Interviewer: The target is xanthine-guanine phosphoribosyltransferase, with this sequence: MSKKYIVTWDMLQIYARELAQKLLPVNQWKGIIAVSRGGLIPSALLARELNIRFVDTICVSSYDHNRLRDLKILKYAAGNSSQIIIVDDLVDTGGTGKIIRNLYPKAKFVTIFAKPMGKLLVDEYIIDIPQKVWIEQPWDMGVTYQSPLVRDL

The starting design is a 94-residue minibinder: MTEEEIEERVRRLFPGLYRLIVRVLTRARRSGRLSESDYQFLRGVFLRTIAEAPVYSPEAFRLELAATYRYMRKAGVTEEEAADLIDGVGAVYN

Predicted complex (target, then binder):
Amino acid sequence: MSKKYIVTWDMLQIYARELAQKLLPVNQWKGIIAVSRGGLIPSALLARELNIRFVDTICVSSYDHNRLRDLKILKYAAGNSSQIIIVDDLVDTGGTGKIIRNLYPKAKFVTIFAKPMGKLLVDEYIIDIPQKVWIEQPWDMGVTYQSPLVRDL
Amino acid sequence: MTEEEIEERVRRLFPGLYRLIVRVLTRARRSGRLSESDYQFLRGVFLRTIAEAPVYSPEAFRLELAATYRYMRKAGVTEEEAADLIDGVGAVYN
């Protein structure tokens, strides 16, 4: 059985509050951009802690094409500004992080978790995770893993 | 469950632990070491953790307690206070 780092809803709330403390004072920020989907819930928690009402998204997906993994941007967000926080749940191998840094070089890029291959691409994170450890996010779990209603074909 | 239902369940099933949590966190708040916001936050986390203990896997419970300890120490709860709370809540799982 592979190694897992299990994240509960309360753990996520704790880490989001810690991240918010690193982003004070709040008056330097005009908004949050969530990296969809992983950044959506961390962004909502962060926005609440910081009382920031402007929250937008950048939608990134991955898919296998001829057995290659490609990252595709489905929706961009305006916000290459030093007053913008871009939020994802983790940076792993750094694919998404490199895209974010290229498109939004002035923005503050933050995550809850960072793995070694990607952590130099974020400005702030809370928890170091070893590269080969799987993070089980609370939104994927009930008592055990819950398959989505609509599965990939 | 509502927050009120969670609190009543914990108070009924674990009255000594409930009093320990409130007593320790209230002392930290009154001494100025713990903000009112962090008092309410930590109190909520502990009550939910206790009420939901049967749903946790052992590893998830351990990791949540570790995250709570880490936050308490940053928020101004002393090492001795934090250890007492973690030990008390940990005993609920066993």

Where do they meet?

Designer: Mainly along a target helix, where Met11, Ile14 and Tyr15 offer a hydrophobic patch bordered by charged Asp10, Arg17 and Glu18. The target's Tyr5 and Ile6, on a strand, and Thr8, Ile126 and Ile127, in loops, extend the site. The binder presents its third and fourth helices. All structures and outcomes here are computed predictions, and none is measured.

Interviewer: Each step is compared with the incumbent, the best design so far. Does Thr49→Ile make a better or a worse binder?

Designer: A far worse one, by prediction. Thr49, on binder helix 3, only grazes the target's Asp10, yet with isoleucine no reliable complex emerges. Losing a hydroxyl beside a carboxylate may be costly, but so faint a contact hardly explains the size of the drop.

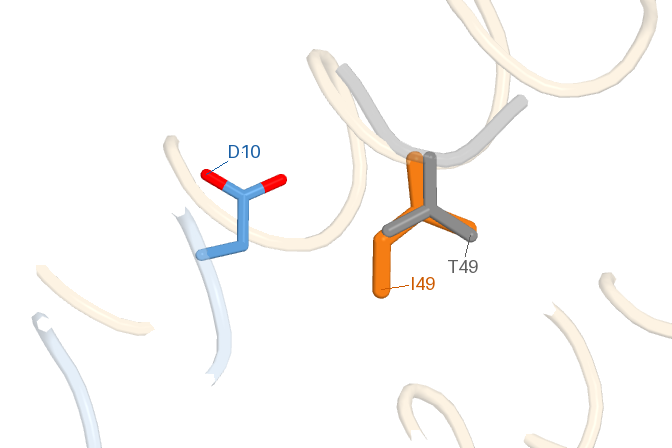
Thr49→Ile near the target's Asp10, with the old side chain gray, the new one orange and target residues blue. These views use one predicted model apiece and draw its polar contacts as dashes; a bond that most other predictions lack is treated as absent in the text.

Interviewer: Does the Tyr71→Glu variant bind more tightly than the incumbent?

Designer: No, it is predicted to bind much less tightly. Tyr71, on helix 4, lies against the target's Ile14, Arg17 and Glu18 and hydrogen-bonds to Arg17 and Gln21. With glutamate, the binder's placement becomes uncertain, probably because the ring is gone and a negative charge sits near the target's Glu18.

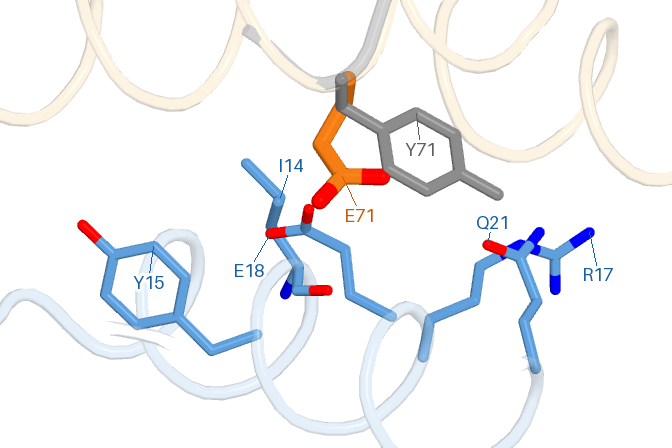
Tyr71→Glu, overlaid on the earlier pose, with target Ile14, Tyr15, Arg17, Glu18 and Gln21.

Interviewer: Is Glu64→Lys likely to reinforce the interaction?

Designer: No, it is expected to undermine it severely. Glu64, on helix 4, hydrogen-bonds to the target's Thr8 and touches Met11, but sits near the like-charged Asp10. Lysine forms a salt bridge with that aspartate, and the binder's Arg70 gains contact with target Ile127. The bond to Thr8 disappears, however, and may matter more than those gains.

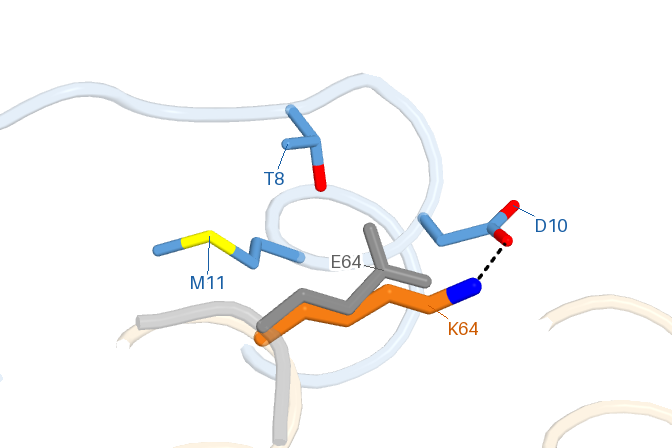
Glu64→Lys beside target Thr8, Asp10 and Met11.

Interviewer: Does Val45→Ile make the binder stickier?

Designer: Yes, stickier in the prediction, and this variant becomes the incumbent. Val45, on helix 3, rests on the target's Ile14. Isoleucine keeps that contact and also reaches Asp10. Its extra carbon plausibly fills spare room while preserving the branched, hydrophobic shape.

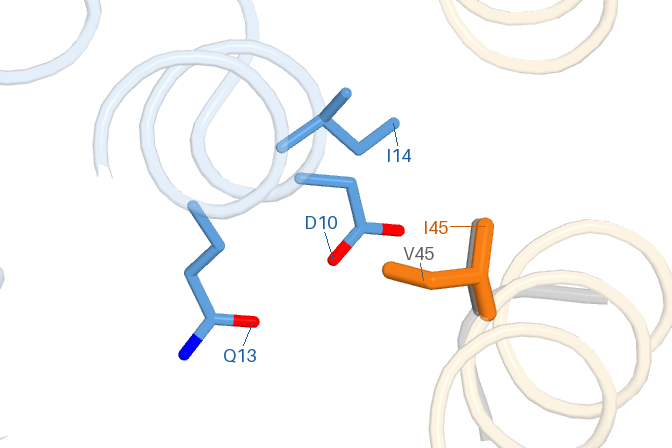
Val45→Ile with target Asp10, Gln13 and Ile14.

Interviewer: Should I expect Phe41→Glu to leave binding intact, or change it?

Designer: Expect a large change for the worse. Phe41, on helix 3, spreads across the target's Gln13, Ile14 and Arg17. Glutamate could in principle pair with that arginine, but the variant finds no convincing way to dock. Charge seems a poor replacement for a broad nonpolar face.

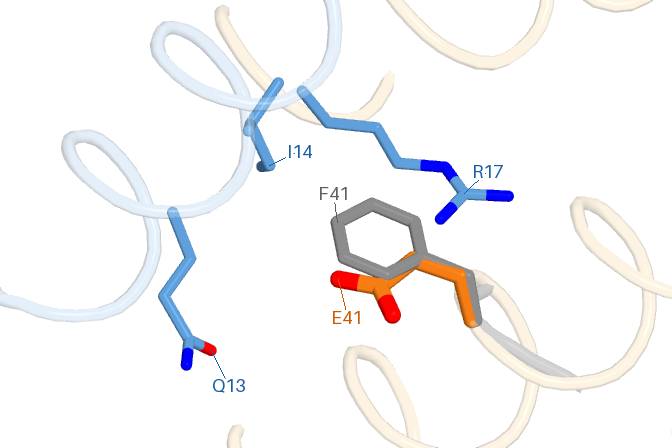
Phe41→Glu, overlaid on the earlier pose, with target Gln13, Ile14 and Arg17.

Interviewer: True or false: the Glu64→Asp variant binds less tightly than the incumbent.

Designer: True, its modelled binding is far weaker. Aspartate keeps the hydrogen bond to target Thr8 and the like charge near Asp10, but no longer nestles against Asp10 and Met11. Elsewhere, binder Tyr56 gains a hydrogen bond to target Asp10, while binder Arg70 loses its bond to the backbone of target Ile126. Bonding to Thr8 is apparently insufficient without the reach of a longer side chain.

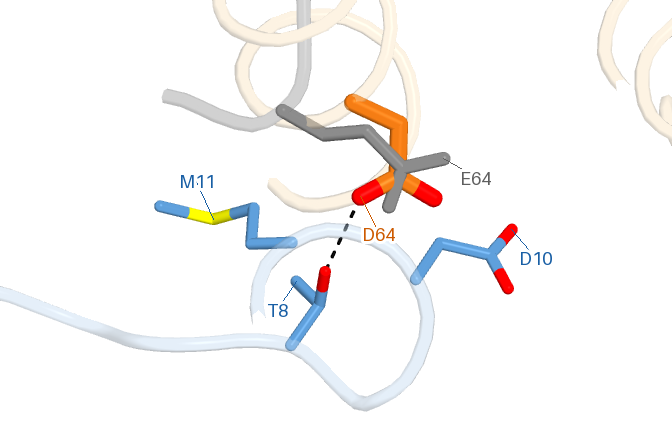
Glu64→Asp beside target Thr8, Asp10 and Met11.

Interviewer: How would you assess Phe41→Val: a better binder or a worse one?

Designer: A much worse one, as computed. The ring's contacts with target Gln13, Ile14 and Arg17 again give way to an uncertain complex. Since nonpolar valine fails as glutamate does, the position probably needs phenylalanine's size or flat shape as well as its hydrophobicity.

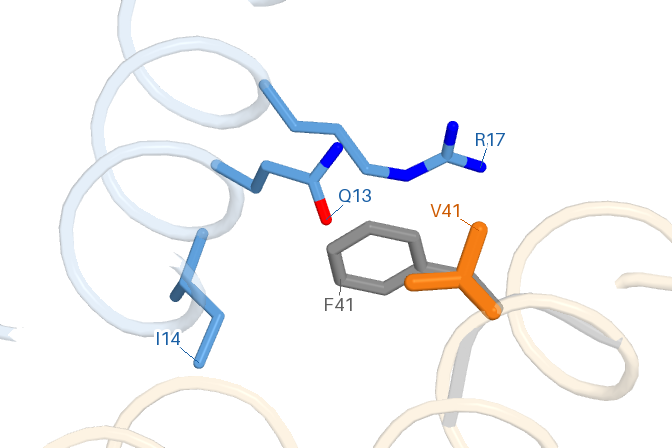
Phe41→Val, overlaid on the earlier pose, with target Gln13, Ile14 and Arg17.

Interviewer: Does the Leu63→Asn variant hold the target more tightly than the incumbent does?

Designer: Yes, more tightly by prediction, so Asn63 is carried forward with Ile45. Leu63, on helix 4, leans on the target's Ile6 and Met11. Asparagine stays against Met11, meets Tyr5 and hydrogen-bonds to the Ile6 backbone, although binder Arg48 loses a hydrogen bond to target Gln13. An amide suits the exposed backbone of a strand, which may explain the gain.

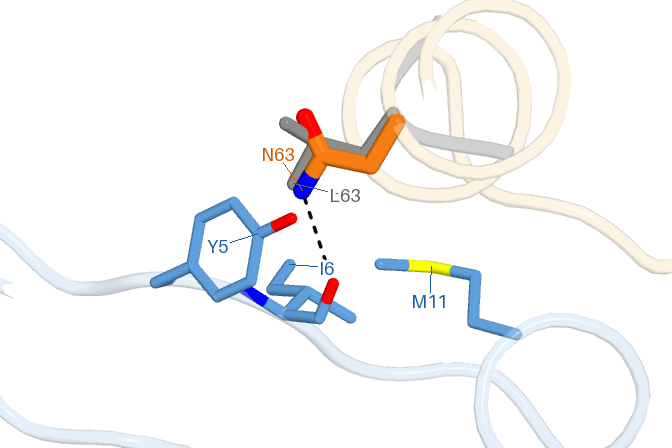
Leu63→Asn with target Tyr5, Ile6 and Met11.

Interviewer: Is the interaction likely to be reinforced by Arg43→Tyr?

Designer: Yes, the modelled interaction is stronger, and Tyr43 joins the incumbent. The position is on helix 3, but neither side chain makes lasting contact with the target, so contacts do not explain this. An effect on the binder's own fold is possible, though only a guess.

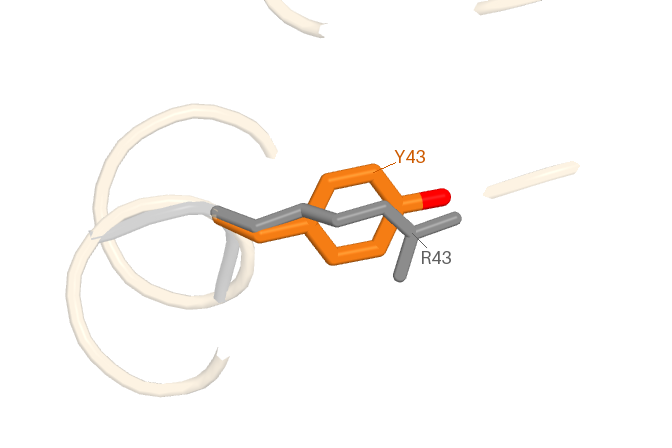
Arg43→Tyr, with no target residue near enough to draw.

Interviewer: Is the binder stickier with Thr68→Asp?

Designer: No, it is predicted to be far less sticky. Thr68, on helix 4, just brushes the target's Ile14, and aspartate leaves the binder without a dependable placement. A likely reason is the cost of stripping water from a charge beside that hydrophobic residue.

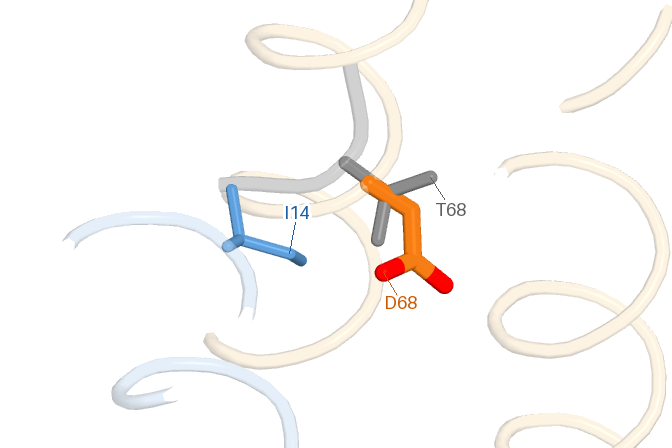
Thr68→Asp, overlaid on the earlier pose, with target Ile14.

Interviewer: Would Ala67→Met leave binding intact, or change it?

Designer: It changes predicted binding greatly, for the worse. Ala67, on helix 4, sits against the target's Tyr15. Methionine adds contact with Met11, but the binder's Arg70 loses its hold on target Ile126 and Ile127. The added bulk may push that neighbor away from the loop.

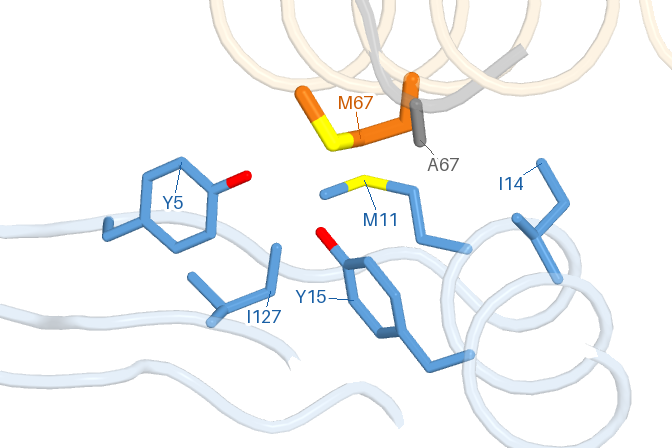
Ala67→Met among target Tyr5, Met11, Ile14, Tyr15 and Ile127.

Interviewer: True or false: Ala60→Asn loosens binding relative to the incumbent.

Designer: True, and the computed loss is large. Ala60, on helix 4, lightly touches the target's Ile6 and Thr8. Asparagine presses against Thr8, while binder Asn63 loses contact with target Tyr5. Here too, enlarging a small residue seems to disturb a useful neighbor.

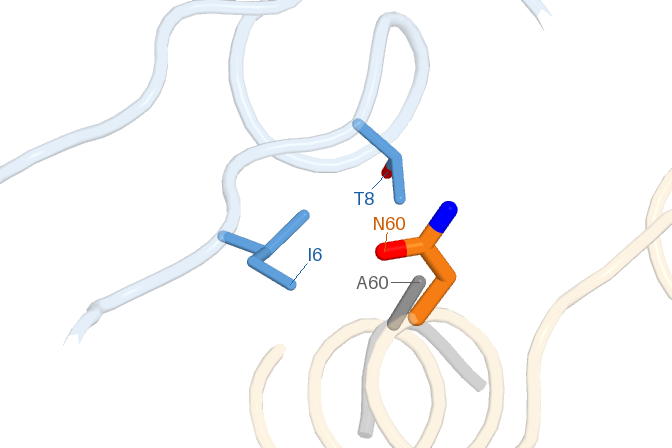
Ala60→Asn beside target Ile6 and Thr8.

Interviewer: Does Arg70→Tyr give a better or a worse binder?

Designer: The prediction is a far worse binder. Arg70, on helix 4, forms a salt bridge with the target's Glu18, hydrogen-bonds to the Ile126 backbone and lies against Ile127. Tyrosine keeps no stable contact. Spanning the target's helix and loop appears to take a long, flexible, positive side chain.

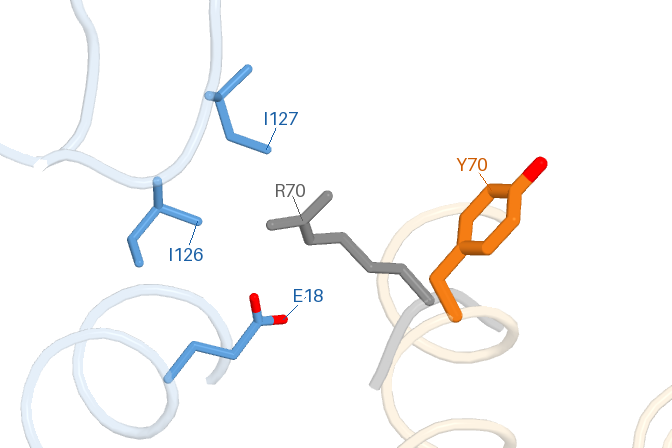
Arg70→Tyr with target Glu18, Ile126 and Ile127.

Interviewer: Does the Asp38→Lys variant bind more tightly than the incumbent?

Designer: No, far less tightly, as modelled. Asp38, on helix 3, makes a salt bridge with the target's Arg17. With lysine there is no trustworthy bound arrangement, presumably because attraction turns into repulsion.

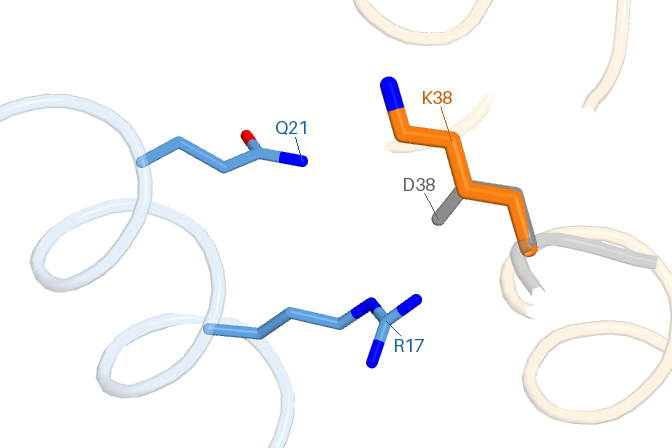
Asp38→Lys, overlaid on the earlier pose, with target Arg17 and Gln21.

Interviewer: Is Ser37→Glu likely to strengthen the interaction?

Designer: No, it is expected to weaken it, though less drastically. Ser37, on helix 3, hydrogen-bonds to the target's Arg17, which glutamate merely skims. Binder Arg48 gains a hydrogen bond to target Gln13, and binder Ala60 settles against target Ile6, without making up the loss. Glutamate may have a suitable charge but too much length.

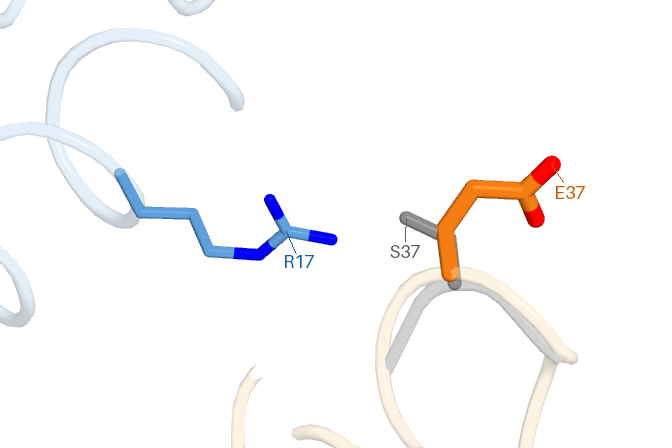
Ser37→Glu beside target Arg17.

Interviewer: Does Arg48→Glu make the binder stickier?

Designer: No, much less sticky, according to the prediction. Arg48, on helix 3, forms a salt bridge with the target's Asp10, and the glutamate variant has no well-defined docking position. The binder's Glu52 and Glu64 already lie near that aspartate, so the substitution probably crowds negative charges together.

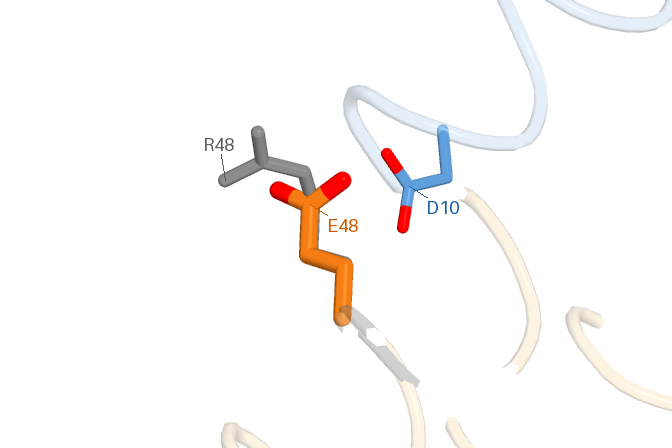
Arg48→Glu, overlaid on the earlier pose, with target Asp10.

Interviewer: Should I expect Glu64→Gln to leave binding intact, or change it?

Designer: Predicted binding stays about intact, and the incumbent keeps Glu64. Glutamine retains the hydrogen bond to target Thr8, sheds the like charge, and trades packing against Asp10 and Met11 for a bond to the Met11 backbone. Glutamate and glutamine thus engage both Thr8 and Met11, whereas lysine and aspartate each miss one. That combination may matter more than charge.

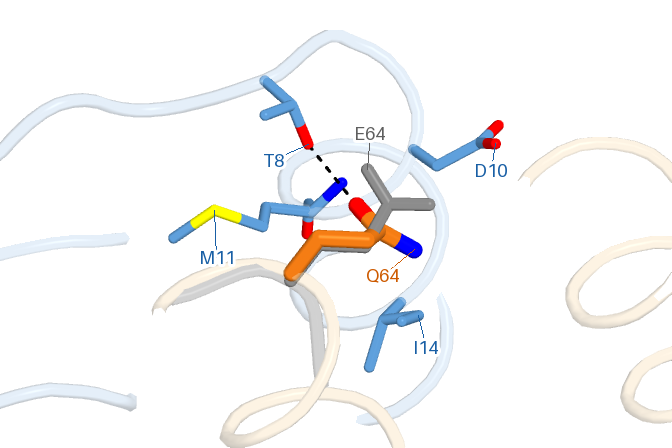
Glu64→Gln with target Thr8, Asp10, Met11 and Ile14.

Interviewer: Which design is best overall?

Designer: The one carrying Val45→Ile, Leu63→Asn and Arg43→Tyr. It is predicted to bind far better than the start, with a confidently modelled interface. Its sequence is: MTEEEIEERVRRLFPGLYRLIVRVLTRARRSGRLSESDYQFLYGIFLRTIAEAPVYSPEAFRNELAATYRYMRKAGVTEEEAADLIDGVGAVYN

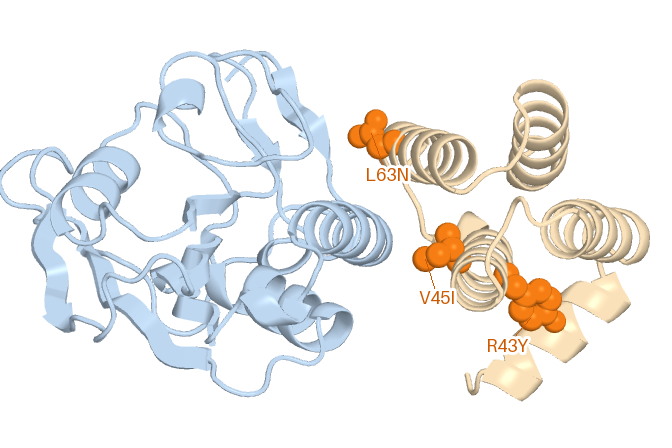
The whole final complex, with the target pale blue, the binder pale orange and side chains that differ from the start as orange spheres.

Interviewer: So what does this target want from a binder?

Designer: The predictions favor nonpolar cover over the target's Ile14, supplied by aromatic rings at binder positions 41 and 71 and isoleucine at 45. Around that core they favor matched charges: binder Asp38 with target Arg17, binder Arg48 with target Asp10, and binder Arg70 with target Glu18.

They also favor polar groups of suitable length: serine at binder position 37, asparagine at 63 to meet the target's strand backbone, and glutamate or glutamine at 64 to reach the target's Thr8 and Met11. Tyrosine is preferred at binder position 43, for reasons the interface does not reveal.

On the binder, they argue against reversing the charges at 38 and 48, removing the rings at 41 and 71, or enlarging Ala60 and Ala67. Even its lightly engaged Thr49 and Thr68 look best kept, although each is tested with just one substitution.